Target: DUF3303 domain-containing protein from Hydrogenophaga

Target sequence: MKFLAPWYEKKDAALVAELKREVPKGHTLHGIPVTALGYRDDKDDVLFALQDGTGRLAAVHLTFQVETDVRWPTFSMFASEAEWIEKMQADHAEFEA

Starting minibinder sequence: SEYYVPEYFRGIRDILDRLEANPGDADALLVEIEDLIARLERERRHFDEEDFARIAATQKFLLRKIERAREALRAAQ

Co-folded model of the target and the binder:
Amino acid sequence: MKFLAPWYEKKDAALVAELKREVPKGHTLHGIPVTALGYRDDKDDVLFALQDGTGRLAAVHLTFQVETDVRWPTFSMFASEAEWIEKMQADHAEFEA
Amino acid sequence: SEYYVPEYFRGIRDILDRLEANPGDADALLVEIEDLIARLERERRHFDEEDFARIAATQKFLLRKIERAREALRAAQ
């Protein structure tokens, strides 16, 4: 997948470990295996691919805190790479404006 | 190089998070981003062109968001 600013490729296992550390039991992402694909420079947002066979991706706003409230970390779910690309293109257009 | 790059982006992300949490702080945050921009220029020699351009573009984007927040606050008065 090719990224557009402000999004950049980052396949860092440390980001996967951080997501797992932050996500409380009962959170939508709890217990779902993921890989890190990219992040954006201007926010602590990381793009993860869900490794559950659904083809979904999640852009997660990391807090760098162990969360106990299932509302945190906040995230956006994408049903497919195509939906993700639409979001990334919108972010890029705003970034370039 | 890599030492300075993460610190600059962390500074940008901190300001953006604070702007989104409280747009009423936009005047104070403008001072902070202007300081970061000035610091980037002073430390230019520590960056290759790609890193410098990436940081500068992100700072410029943040500056535009802060100015828009300031304008919105004035329009609401």

All structures and binding outcomes described here are computed rather than measured.

## Variant 1: E20K

What happens when E20K reverses a charge in the binder's helix 1?

Result: The variant scores far below the starting design. Binder E20 forms a salt bridge with target K43, and with lysine there is no reliably predicted complex. An attraction has probably become a repulsion, and the starting design remains the current lead.

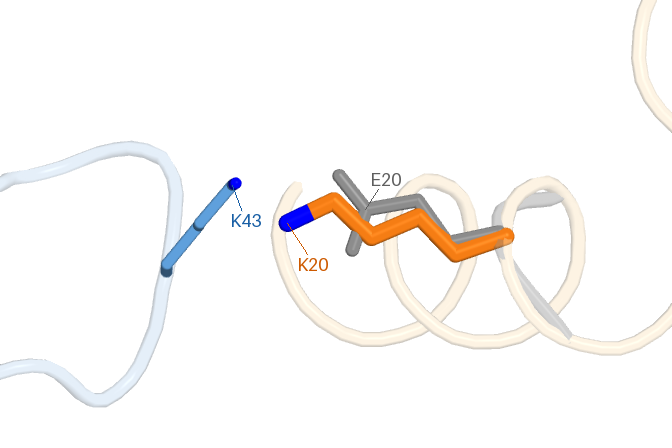
E20K overlaid on the earlier pose, with the old side chain gray, the new one orange and target K43 blue. In every panel, a dashed line is a polar contact in that particular model; the discussion ignores those that don't recur across predictions.

## Variant 2: D17R

How does D17R, a charge reversal one turn earlier in helix 1, fare?

Result: It is expected to help, and it enters the current lead. Binder D17 sits close to the like charge of target D44, whereas arginine only grazes that residue. The gain likely comes from relieving repulsion, since no salt bridge appears in this variant.

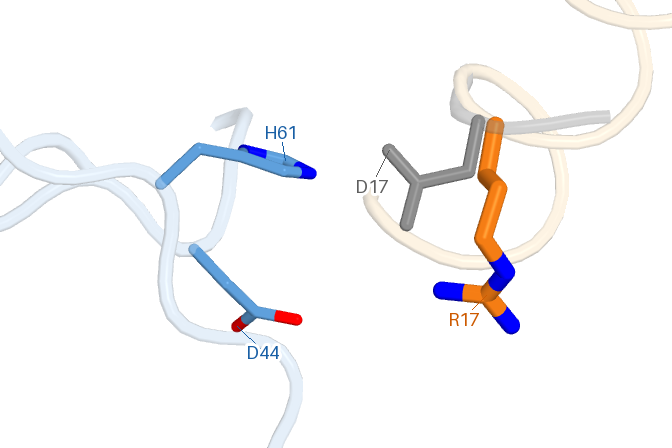
D17R with target D44 and H61.

## Variant 3: L16K

What does L16K do at the neighbouring binder position?

Result: It is predicted to be very damaging, so leucine stays. Binder L16 rests against target D42 and K43, while the lysine variant cannot be placed with confidence. Lysine might attract the aspartate, but poorer packing and repulsion from the target's lysine plausibly outweigh that.

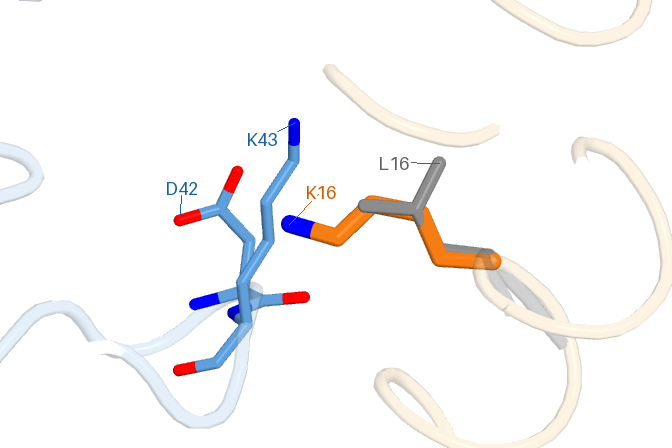
L16K overlaid on the earlier pose, with target D42 and K43.

## Variant 4: F9N

How does the binder respond to F9N, which puts a small amide early in helix 1?

Result: By the score, the variant is far inferior to the current lead. Binder F9 lies against target D41, and asparagine leaves the binding mode uncertain. A short, polar side chain probably cannot supply the same packing surface.

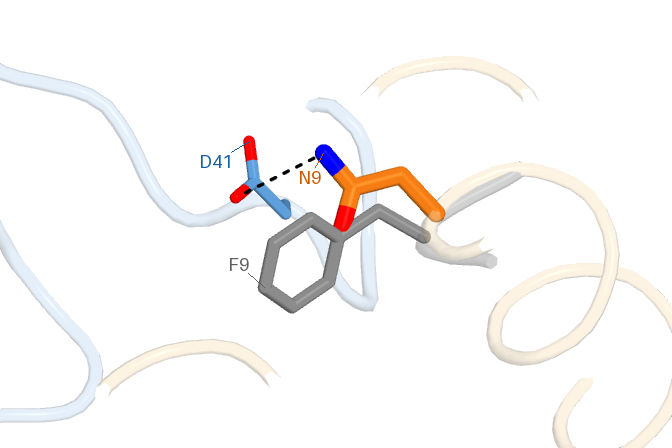
F9N beside target D41.

## Variant 5: R54F

What follows when R54F places an aromatic ring in the binder's helix 3?

Result: The substitution is expected to reduce affinity sharply and is dropped. Binder R54 contacts target Y8, hydrogen-bonds to target Y39 and forms a salt bridge with target D41. Phenylalanine can make neither polar interaction, which may explain why no convincing complex emerges.

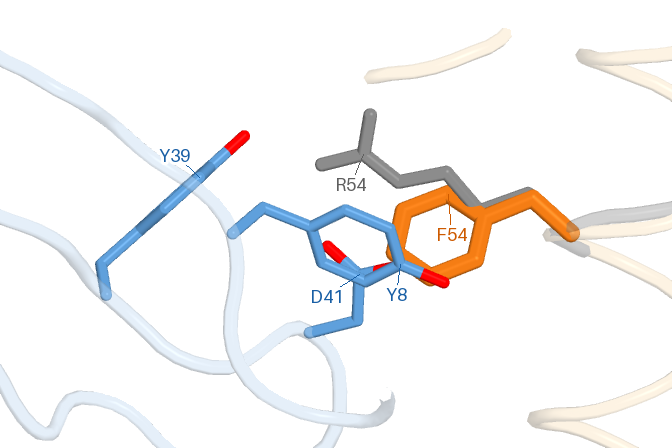
R54F overlaid on the earlier pose, with target Y8, Y39 and D41.

## Variant 6: T58V

What is the effect of T58V, which exchanges a hydroxyl for a methyl in helix 3?

Result: It is expected to hurt badly, so threonine stays. Binder T58 sits against target D42 and D41, and the valine variant has no dependable placement. The side chains are similar in size, suggesting that the hydroxyl suits these acidic neighbours better.

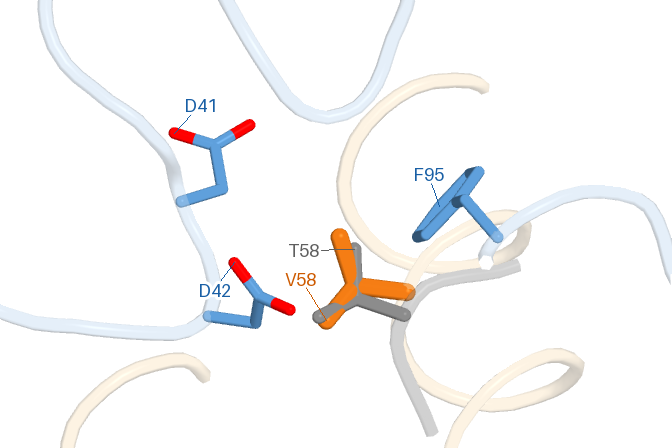
T58V with target D41, D42 and F95.

## Variant 7: F9L

How does F9L, an aliphatic replacement in helix 1, compare with the current lead?

Result: It scores above it and is carried forward alongside D17R. Leucine preserves the packing against target D41, although binder R13 loses its salt bridge with target D44. Taken with F9N, this suggests that nonpolar bulk matters here and a ring is unnecessary. The contacts do not explain leucine's edge over phenylalanine.

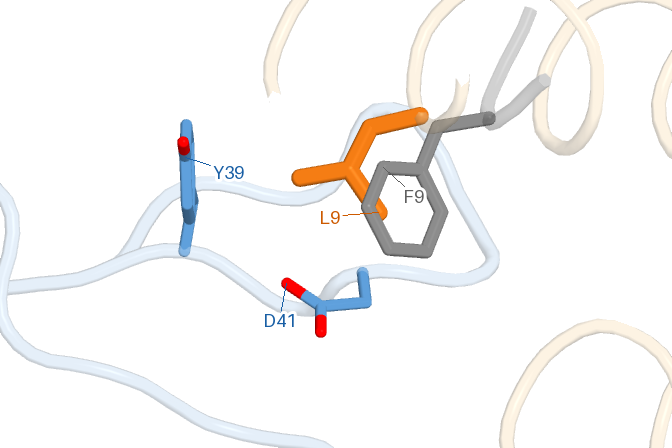
F9L with target Y39 and D41.

## Variant 8: F52Y

What comes of adding a hydroxyl to a helix 3 ring through F52Y?

Result: The substitution is predicted to be tolerated, scoring about level with the current lead, and is not adopted. Neither ring makes sustained contact with the target, which fits the lack of effect.

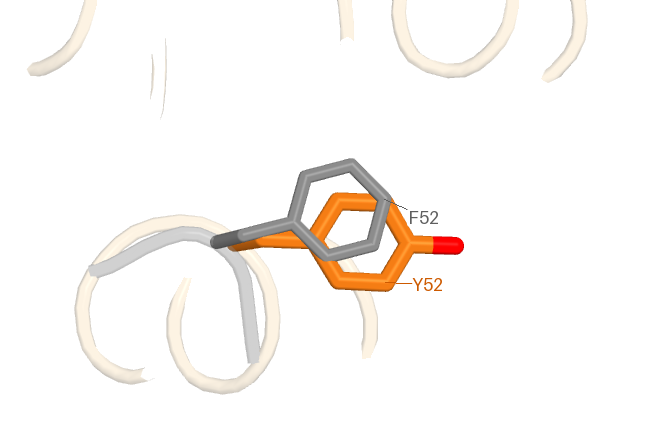
F52Y, with no target residue near enough to draw.

## Variant 9: L9K

What happens when L9K introduces a positive charge early in helix 1?

Result: The variant scores far below the current lead. Binder L9 packs against target D41, but lysine yields no trustworthy arrangement of the two proteins despite its complementary charge. As with asparagine, the likely cause is a loss of nonpolar packing.

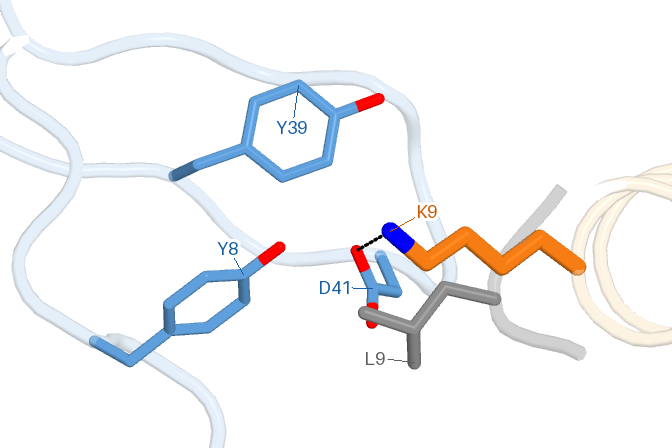
L9K with target Y8, Y39 and D41.

## Variant 10: F61Y

How does the binder fare with F61Y in helix 3?

Result: It is far inferior by the score, and phenylalanine is retained. Both rings contact target D42, E94 and F95, and binder R17 even gains a salt bridge with target D44. These contacts do not account for the drop.

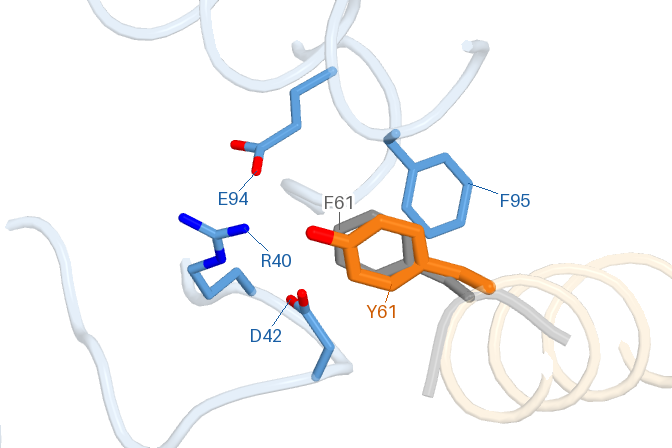
F61Y with target R40, D42, E94 and F95.

## Variant 11: R54W

What does R54W, which brings a large indole into helix 3, do?

Result: It is predicted to be highly damaging and is set aside. In the current lead, binder R54 lies against target Y8 and pairs with the charge of target D41. Tryptophan, like phenylalanine, leaves the complex poorly defined, suggesting that aromatic packing cannot replace the salt bridge.

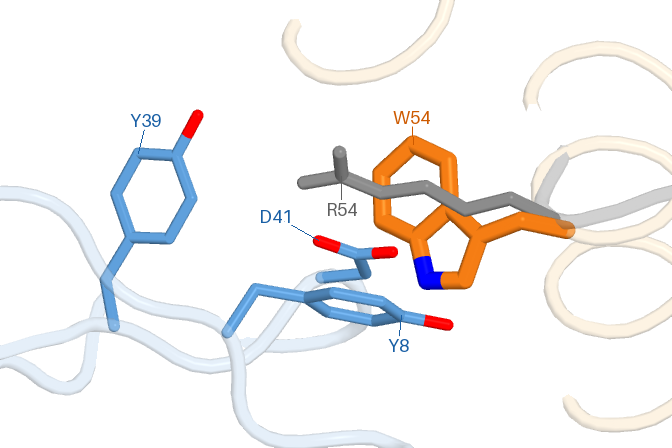
R54W overlaid on the earlier pose, with target Y8, Y39 and D41.

## Variant 12: R13T

What is the effect of shortening a helix 1 side chain with R13T?

Result: It is expected to reduce affinity greatly, so arginine stays. Binder R13 lies along target D41, D42 and K43 and hydrogen-bonds to the backbone of target R40, D41 and K43. The threonine variant has no clear binding mode, probably because its side chain cannot reach across this loop.

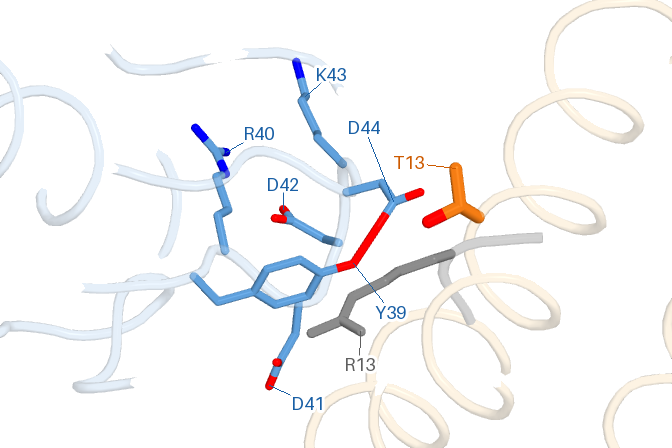
R13T with target Y39 through D44.

## Variant 13: R64Y

How does R64Y, farther along helix 3, compare?

Result: It scores far below the current lead. Binder R64 donates a hydrogen bond to the backbone of target F95, and with tyrosine the binder's placement becomes uncertain. A rigid, neutral ring may suit the target's acidic end less well than a flexible arginine.

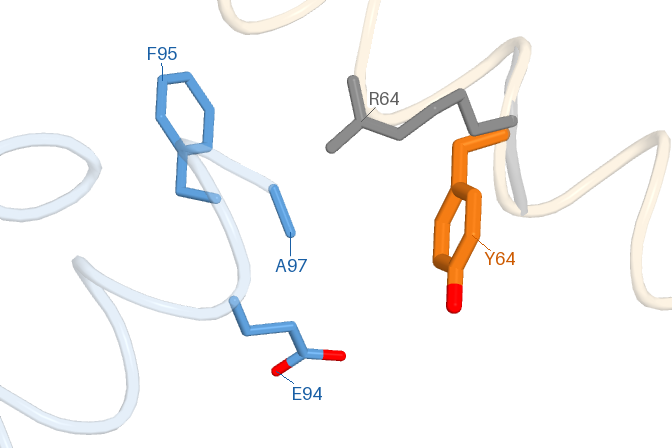
R64Y overlaid on the earlier pose, with target E94, F95 and A97.

## Variant 14: A57P

What follows from A57P within helix 3?

Result: The substitution is expected to hurt severely and is discarded. Binder A57 nestles against target F95, whereas proline gives no reliable complex. Proline lacks a backbone amide hydrogen and may distort this interface helix.

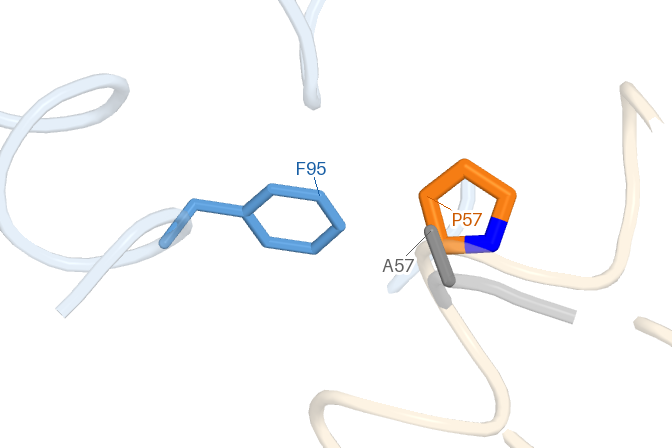
A57P beside target F95.

## Variant 15: I12Y

What happens when I12Y adds an aromatic ring to helix 1?

Result: The variant is superior by the score and becomes the current lead. Binder I12 only brushes target D41 and D42, and tyrosine makes no lasting target contact. Elsewhere, binder Y4 gains a hydrogen bond to target K10, binder R13 regains its salt bridge with target D44, and binder R64 meets target A97. Binder R13 also loses its hydrogen bonds to the backbone of target R40 and D41, and binder T58 loses contact with target D41. The benefit may therefore be indirect, through a shift in how the binder sits.

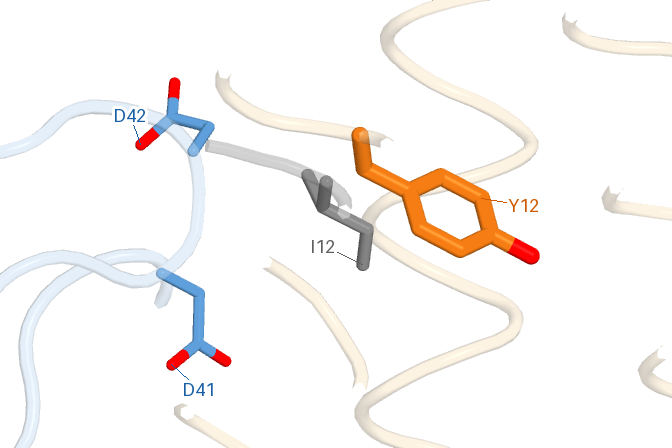
I12Y with target D41 and D42.

## Variant 16: F61Y

How does F61Y fare now that the binder carries Y12?

Result: It is predicted to be tolerated, scoring about the same as the current lead, which stays unchanged. Either ring again rests against target D42, E94 and F95. The contrast with variant 10 suggests that the hydroxyl's cost depends on the surrounding sequence, though the contacts do not show why.

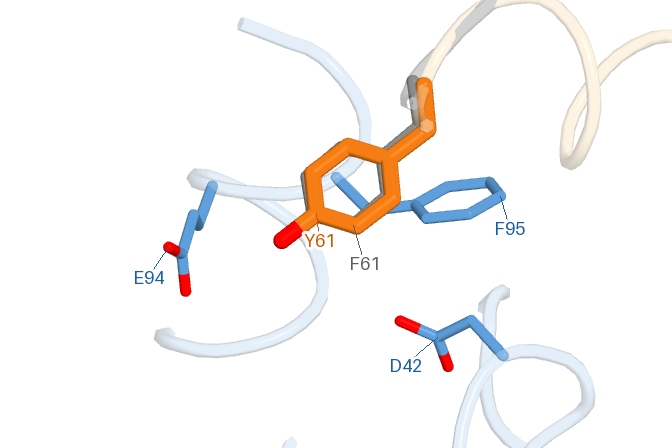
F61Y with target D42, E94 and F95.

## What the target wants

The best design carries F9L+I12Y+D17R and scores far above the start, with a confidently predicted interface.

Final sequence: SEYYVPEYLRGYRDILRRLEANPGDADALLVEIEDLIARLERERRHFDEEDFARIAATQKFLLRKIERAREALRAAQ

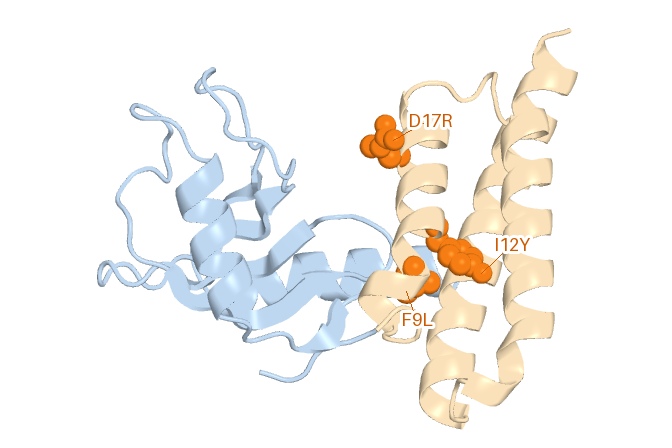
The final complex, with the target pale blue, the binder pale orange and the side chains that differ from the start as orange spheres.

The predictions favor a binder whose helices 1 and 3 engage the target's acidic D41–D44 loop and its end around E94 and F95. They favor matched charges: binder R13 with target D44, binder R54 with target D41, binder K65 with target E94, and binder E20 with the loop's basic K43. Binder R64 adds hydrogen bonds to the target backbone, and binder Y4 reaches target K10.

For packing, the predictions favor leucine at binder positions 9 and 16, alanine at 57 and phenylalanine at 61, where tyrosine is at best neutral. They also prefer binder Y12, R17 and T58 to the alternatives tried, although these make no steady target contact in the final complex.

On the binder, the predictions argue against aspartate at 17, lysine at 9, 16 or 20, asparagine at 9, threonine at 13, aromatic rings at 54 or 64, valine at 58 and proline at 57. Even on this acidic surface, added positive charge is expected to hurt where it replaces nonpolar packing.